# Fitting a minibinder to the helix and strand of an ACT domain

The surface this minibinder covered had two parts: a helix bearing leucines among charged side chains, and a neighboring strand with an exposed backbone edge. Both belong to the target, an ACT domain-containing protein from Massilia. Every structure and binding effect described here was computed, not measured.

Target sequence: MNDSHLPLSFSVPKTATLDTLEAVLAIARRGGLQLAALELDSCASKDTIFLNLRAADPDLLDLFMARLHNVIGIADICPMQQKVSRMHVA

Starting binder sequence: SEEEEIDRILEILYRGLKEGASLEEIERELERFYRRIRRGSRDPRRARRRIKRLLIKRARKLIRKINSPKKHLIRLQILAAIYFVLN

The binder's fourth helix supplied most of the starting contacts. Its second helix reached the target strand around Leu35, and its third reached the target helix around Glu22. Each mutant was built on, and compared with, the current lead, initially the starting design.

## The fourth helix across the target

With p.Arg60His, p.Arg64His and p.Tyr83Lys applied, predicted binding was reduced. Binder Arg60 had formed salt bridges with target Asp19 and Glu22, which the shorter histidine lost, and position 64 gave up a glancing contact with target Leu18. Binder Tyr83 had hydrogen-bonded to target Glu22 and packed against Leu25, whereas lysine touched only Ala26. Any of these losses could have contributed.

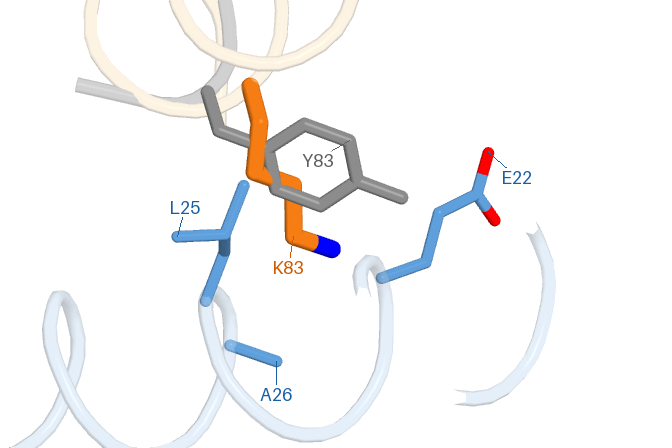
The p.Tyr83Lys site near target Glu22, Leu25 and Ala26, with the old side chain gray, the new one orange and target residues blue. Throughout, dashed lines are the polar contacts of just the one model drawn; some don't hold up in repeat predictions, and the text doesn't count them.

The p.Phe84Pro mutant was predicted to lose much of its affinity. Binder Phe84 had nestled among target Leu25, Arg29, Gln34 and Leu35, and with proline no reliable complex emerged. Proline removes the aromatic ring and tends to disrupt helices, so both packing and backbone may have suffered.

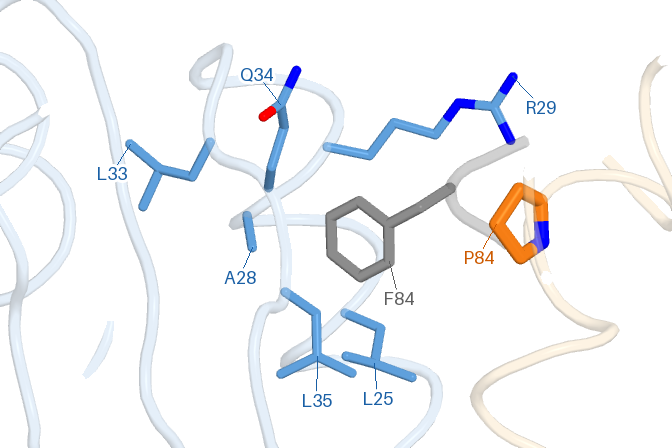
The p.Phe84Pro site with target Leu25, Arg29, Gln34 and Leu35.

Next came p.Gln77Ile, and computed affinity worsened sharply. Binder Gln77 had packed against target Leu38 and hydrogen-bonded to its backbone. Isoleucine has no polar group to offer a strand edge, which may explain why the mutant could not be placed with confidence.

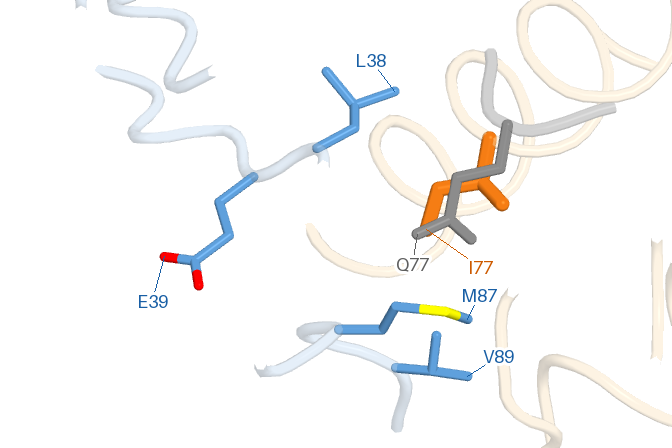
The p.Gln77Ile site beside target Leu38 and Glu39.

In the model, p.Tyr83Asp made the binder much looser than the current lead. Aspartate gained a salt bridge with target Arg29 but lost the tyrosine's contacts with Glu22 and Leu25. An exposed ion pair was apparently poor compensation, and the new negative charge near target Glu22 may have added to the cost.

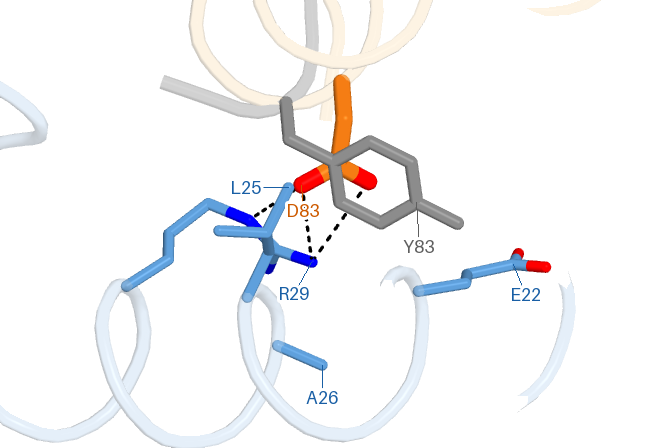
The p.Tyr83Asp site with target Glu22, Leu25 and Arg29.

When p.Ala47Leu, p.Leu79Arg and p.Tyr83Phe were made together, the binder was predicted to bind better. Binder Leu79 had merely rested against target Glu22, while arginine formed a salt bridge with it and packed on Leu18, a plausible use of both its charged tip and its hydrocarbon stem. Binder Phe83 lost the hydrogen bond to target Glu22 but covered Leu25 and Ala26. Position 47 made no lasting contact either way, and binder Arg60 lost its salt bridges. No single mutation could be credited, and all three were carried forward.

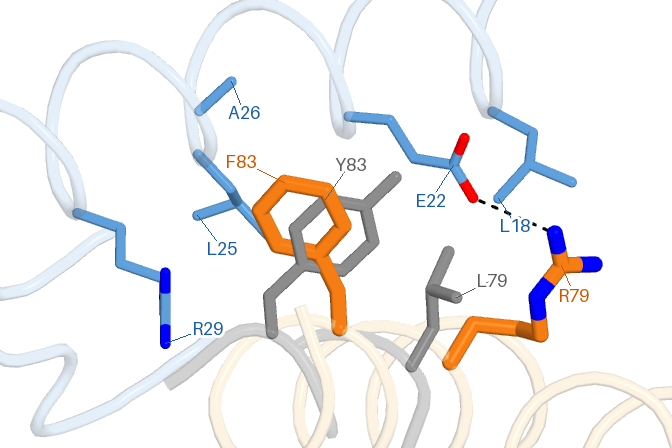
The p.Tyr83Phe and p.Leu79Arg sites with target Leu18, Glu22, Leu25 and Ala26.

## Contacts on both sides of the site

The predicted effect of p.Glu24Ser with p.Phe83Asp was strongly detrimental. In the current lead, binder Glu24 packed on target Ala36 and paired with Arg54, while binder Phe83 covered target Leu25 and Ala26. The mutant had no dependable pose. It removed a complementary charge and a hydrophobic cover at once, so either could have been responsible.

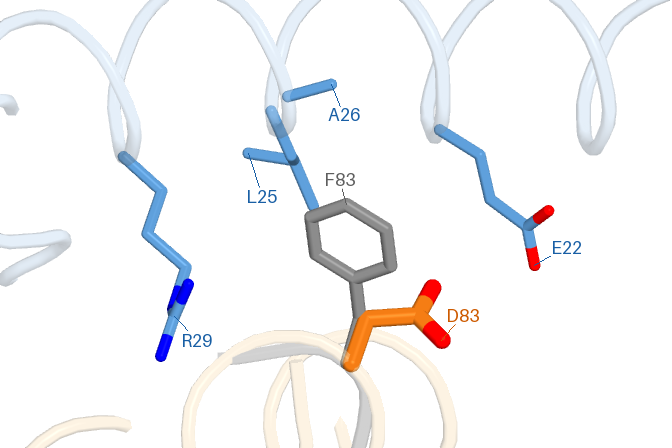
The p.Phe83Asp site, overlaid on the earlier design's pose, with target Glu22, Leu25, Ala26 and Arg29.

With p.Leu23Arg applied, modelled binding was greatly reduced. Binder Leu23 had packed on target Leu35 and Ala37. Arginine kept the Leu35 contact and even hydrogen-bonded to its backbone, but it lost Ala37 and brought positive charge close to target Arg54. Repulsion and poorer packing probably outweighed the new bond.

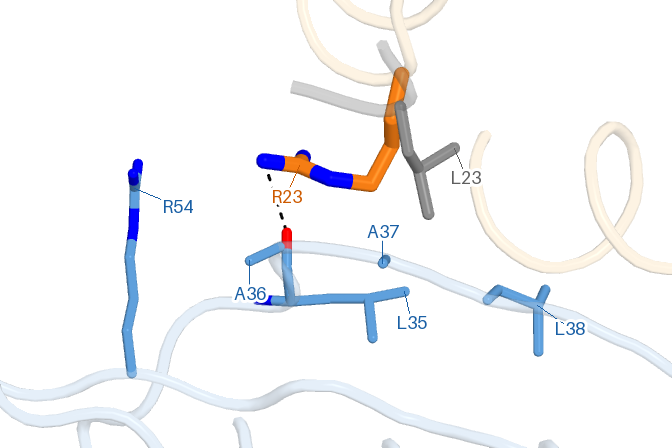
The p.Leu23Arg site with target Leu35, Ala37 and Arg54.

The mutant combining p.Arg48Asn, p.Leu76Met and p.Phe83Leu was expected to lose affinity. Asparagine removed a like charge near target Arg29, seemingly a useful change. However, binder Met76 lost leucine's contact with target Leu18, binder Leu83 traded target Leu25 and Ala26 for Glu22, and binder His72 let go of target Leu40 and Asp47. The cost could not be assigned to one mutation.

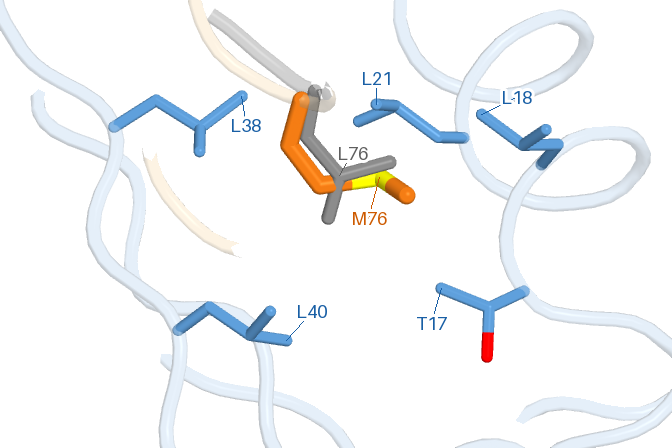
The p.Leu76Met site among target Thr17, Leu18, Leu21, Leu38 and Leu40.

For p.Arg79Trp, predicted affinity worsened. Tryptophan still packed on target Leu18 but could not reproduce arginine's salt bridge with Glu22. This suggested that positive charge suited that stretch of the target helix better than aromatic bulk.

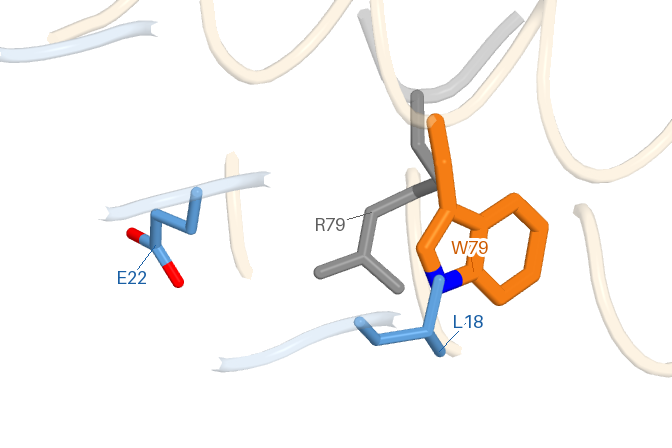
The p.Arg79Trp site with target Leu18 and Glu22.

By the computation, p.Leu76Val made the binder tighter than the current lead. Binder Leu76 had touched target Thr17, Leu18, Leu21, Leu38 and Leu40, whereas valine touched only Leu38. Elsewhere, binder Leu23 gained packing on target Leu38 as binder Leu73 and Gln77 lost it. The contacts did not explain the gain, though a smaller side chain may have let the helices settle differently. This mutant became the current lead.

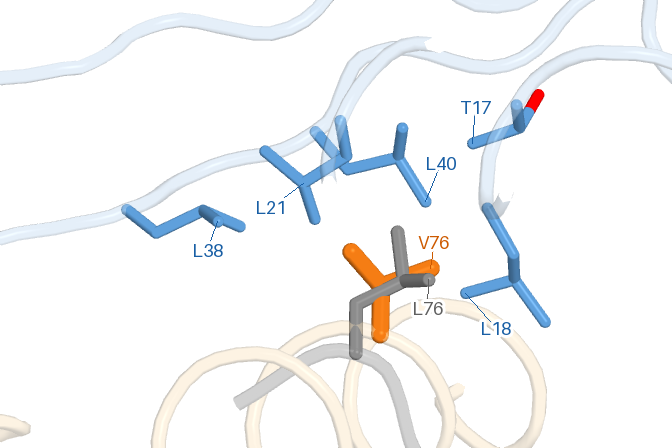
The p.Leu76Val site among target Thr17, Leu18, Leu21, Leu38 and Leu40.

## Around target Leu35 and Arg54

Once p.Glu27Arg and p.Phe84Met were introduced, the binder was predicted to bind far worse. Binder Glu27 had only grazed target Leu35, and arginine made no stable contact. Methionine at 84 retained target Leu35 but lost Leu25, Arg29 and Gln34. A flexible chain may have filled this space less well than a ring, although the two mutations were not separated.

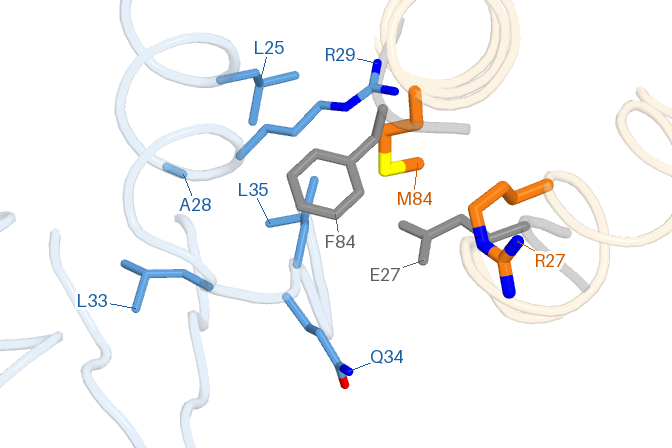
The p.Phe84Met and p.Glu27Arg sites with target Leu25, Arg29, Gln34 and Leu35.

The computed effect of combining p.Leu73Tyr, p.Phe83Gln and p.Phe84Tyr was severely detrimental. Binder Leu73 had packed on target Glu39 and Leu40, and the two phenylalanines had both lain against target Leu25. No trustworthy pose remained. Adding polar groups at three packing positions may have been too much, but individual effects were unresolved.

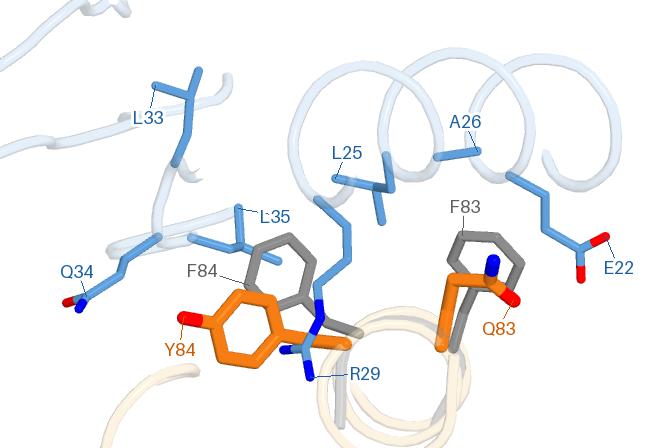
The p.Phe84Tyr and p.Phe83Gln sites, overlaid on the earlier design's pose, with target Glu22, Leu25, Arg29 and Leu35.

With p.Leu13Ile, p.Glu24Arg and p.Phe33Tyr applied, predicted binding fell steeply. Binder positions 13 and 33 had no lasting target contact before or after. At 24, packing on target Ala36 disappeared, and the salt bridge with Arg54 became a meeting of like charges. That reversal was the likeliest cause, though effects within the binder's fold could not be excluded.

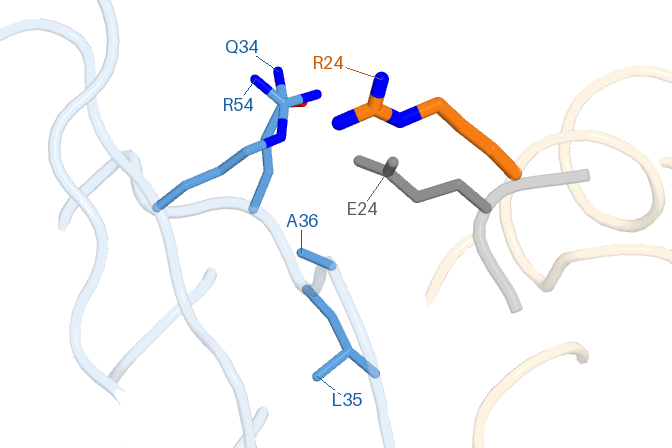
The p.Glu24Arg site with target Ala36 and Arg54.

The mutant carrying p.Glu27Gln and p.Phe83Val was predicted to gain affinity. Binder Gln27 turned a marginal touch on target Leu35 into a hydrogen bond with its backbone. Unlike a carboxylate, an amide can donate such a bond. Binder Val83 kept the contact with target Glu22 but lost Leu25, so a ring was evidently not essential there. The new bond was a plausible source of the gain, but neither mutation was tested alone. Both entered the current lead.

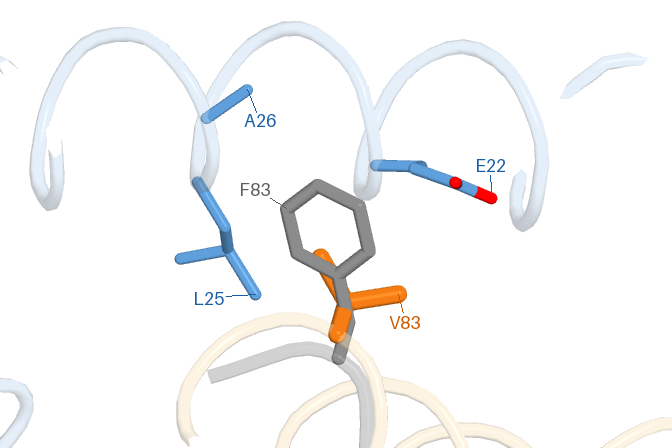
The p.Phe83Val site with target Glu22, Leu25 and Ala26.

## Along the strand and the facing helix

With p.Leu73Phe, computed affinity worsened. Binder Leu73 had rested on target Glu39 and Leu40, but phenylalanine kept only Leu40. The rigid ring presumably followed the strand's surface less closely.

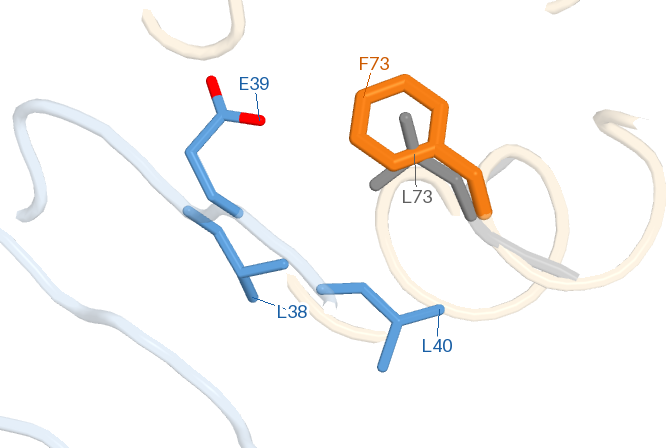
The p.Leu73Phe site with target Glu39 and Leu40.

In the prediction, p.Leu23Phe made the binder looser than the current lead. Phenylalanine preserved packing on target Leu35 and Ala37 but lost Leu38, and a regained salt bridge between binder Arg79 and target Glu22 did not compensate. Together with the arginine result, this suggested that leucine's shape mattered as well as its nonpolar character.

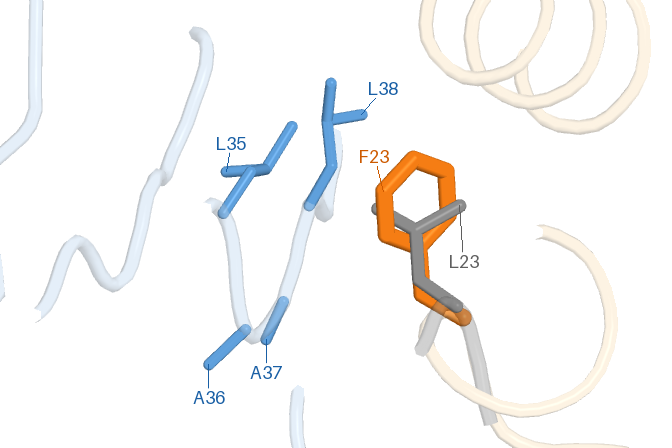
The p.Leu23Phe site with target Leu35, Ala37 and Leu38.

When p.Arg75Glu was made, the binder was expected to bind about equally well. Both side chains packed on target Leu18, probably through their hydrocarbon stems, which would leave the charge with little role. The current lead kept its arginine.

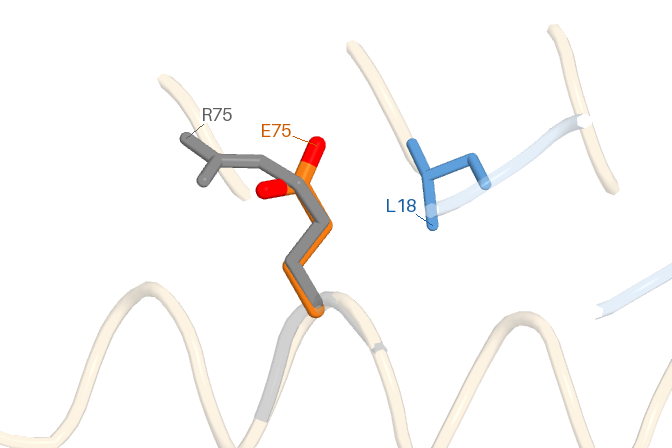
The p.Arg75Glu site beside target Leu18.

The predicted effect of p.Glu24Arg with p.Phe84Tyr was detrimental. Binder Arg24 retained packing on target Ala36 but again placed a like charge beside Arg54. Binder Tyr84 kept most of phenylalanine's packing, lost target Gln34 and hydrogen-bonded to the backbones of Arg29 and Leu33. Since the charge reversal came with it, tyrosine's own effect remained uncertain.

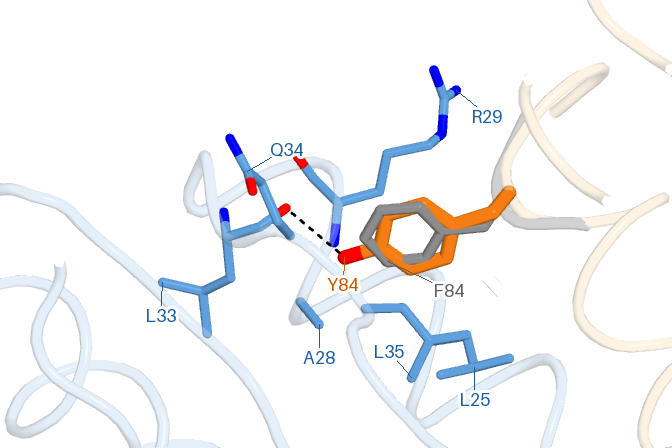
The p.Phe84Tyr site with target Leu25, Arg29, Leu33, Gln34 and Leu35.

With p.Gln27Tyr applied, modelled binding was much reduced. Tyrosine hydrogen-bonded to target Gln34 in place of glutamine's bond to the Leu35 backbone. The two bonds were apparently not interchangeable, perhaps because the long, rigid ring could not address the strand edge as the amide had.

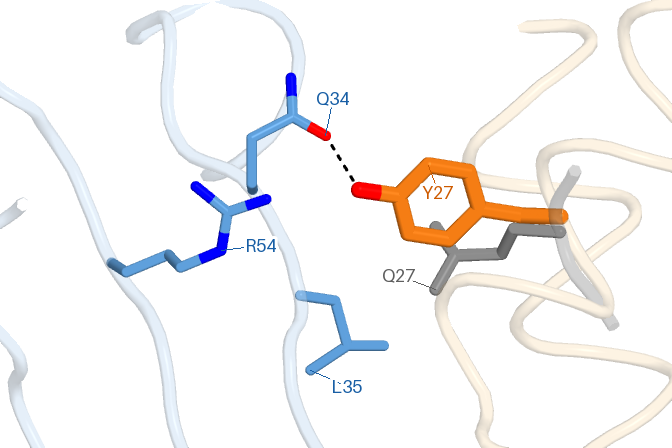
The p.Gln27Tyr site with target Gln34 and Leu35.

## What the target surface favored

The best design carried p.Glu27Gln, p.Ala47Leu, p.Leu76Val, p.Leu79Arg and p.Tyr83Val. It was predicted to bind far better than the starting design, with a confidently modelled interface.

Final binder sequence: SEEEEIDRILEILYRGLKEGASLEEIQRELERFYRRIRRGSRDPRRLRRRIKRLLIKRARKLIRKINSPKKHLIRVQIRAAIVFVLN

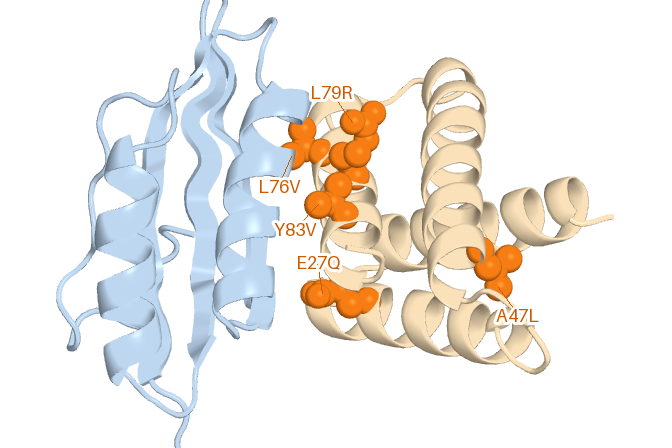
The whole final complex, with the target pale blue, the binder pale orange and side chains that differ from the start as orange spheres.

Along the target strand, the predictions favored amides at binder positions 27 and 77, bonding to the backbones of target Leu35 and Leu38. They favored leucine at 23 and 73, and the smaller valine at 76. Between the target's helix and strand, they favored binder Phe84, packed among target Leu25, Ala28, Arg29, Gln34 and Leu35.

Among charged residues, they favored binder Glu24 opposite target Arg54, and positive charge near target Glu22. Arginine outperformed tryptophan at binder position 79, although in the final model binder Lys52 held the salt bridge to target Glu22. Position 75 accepted either charge, while 83 accommodated phenylalanine or valine.

The predictions argued against positive charge near target Arg54, aspartate at binder position 83, proline at 84, aromatic rings at 23, 27 or 73, and giving up either amide's hold on the target backbone.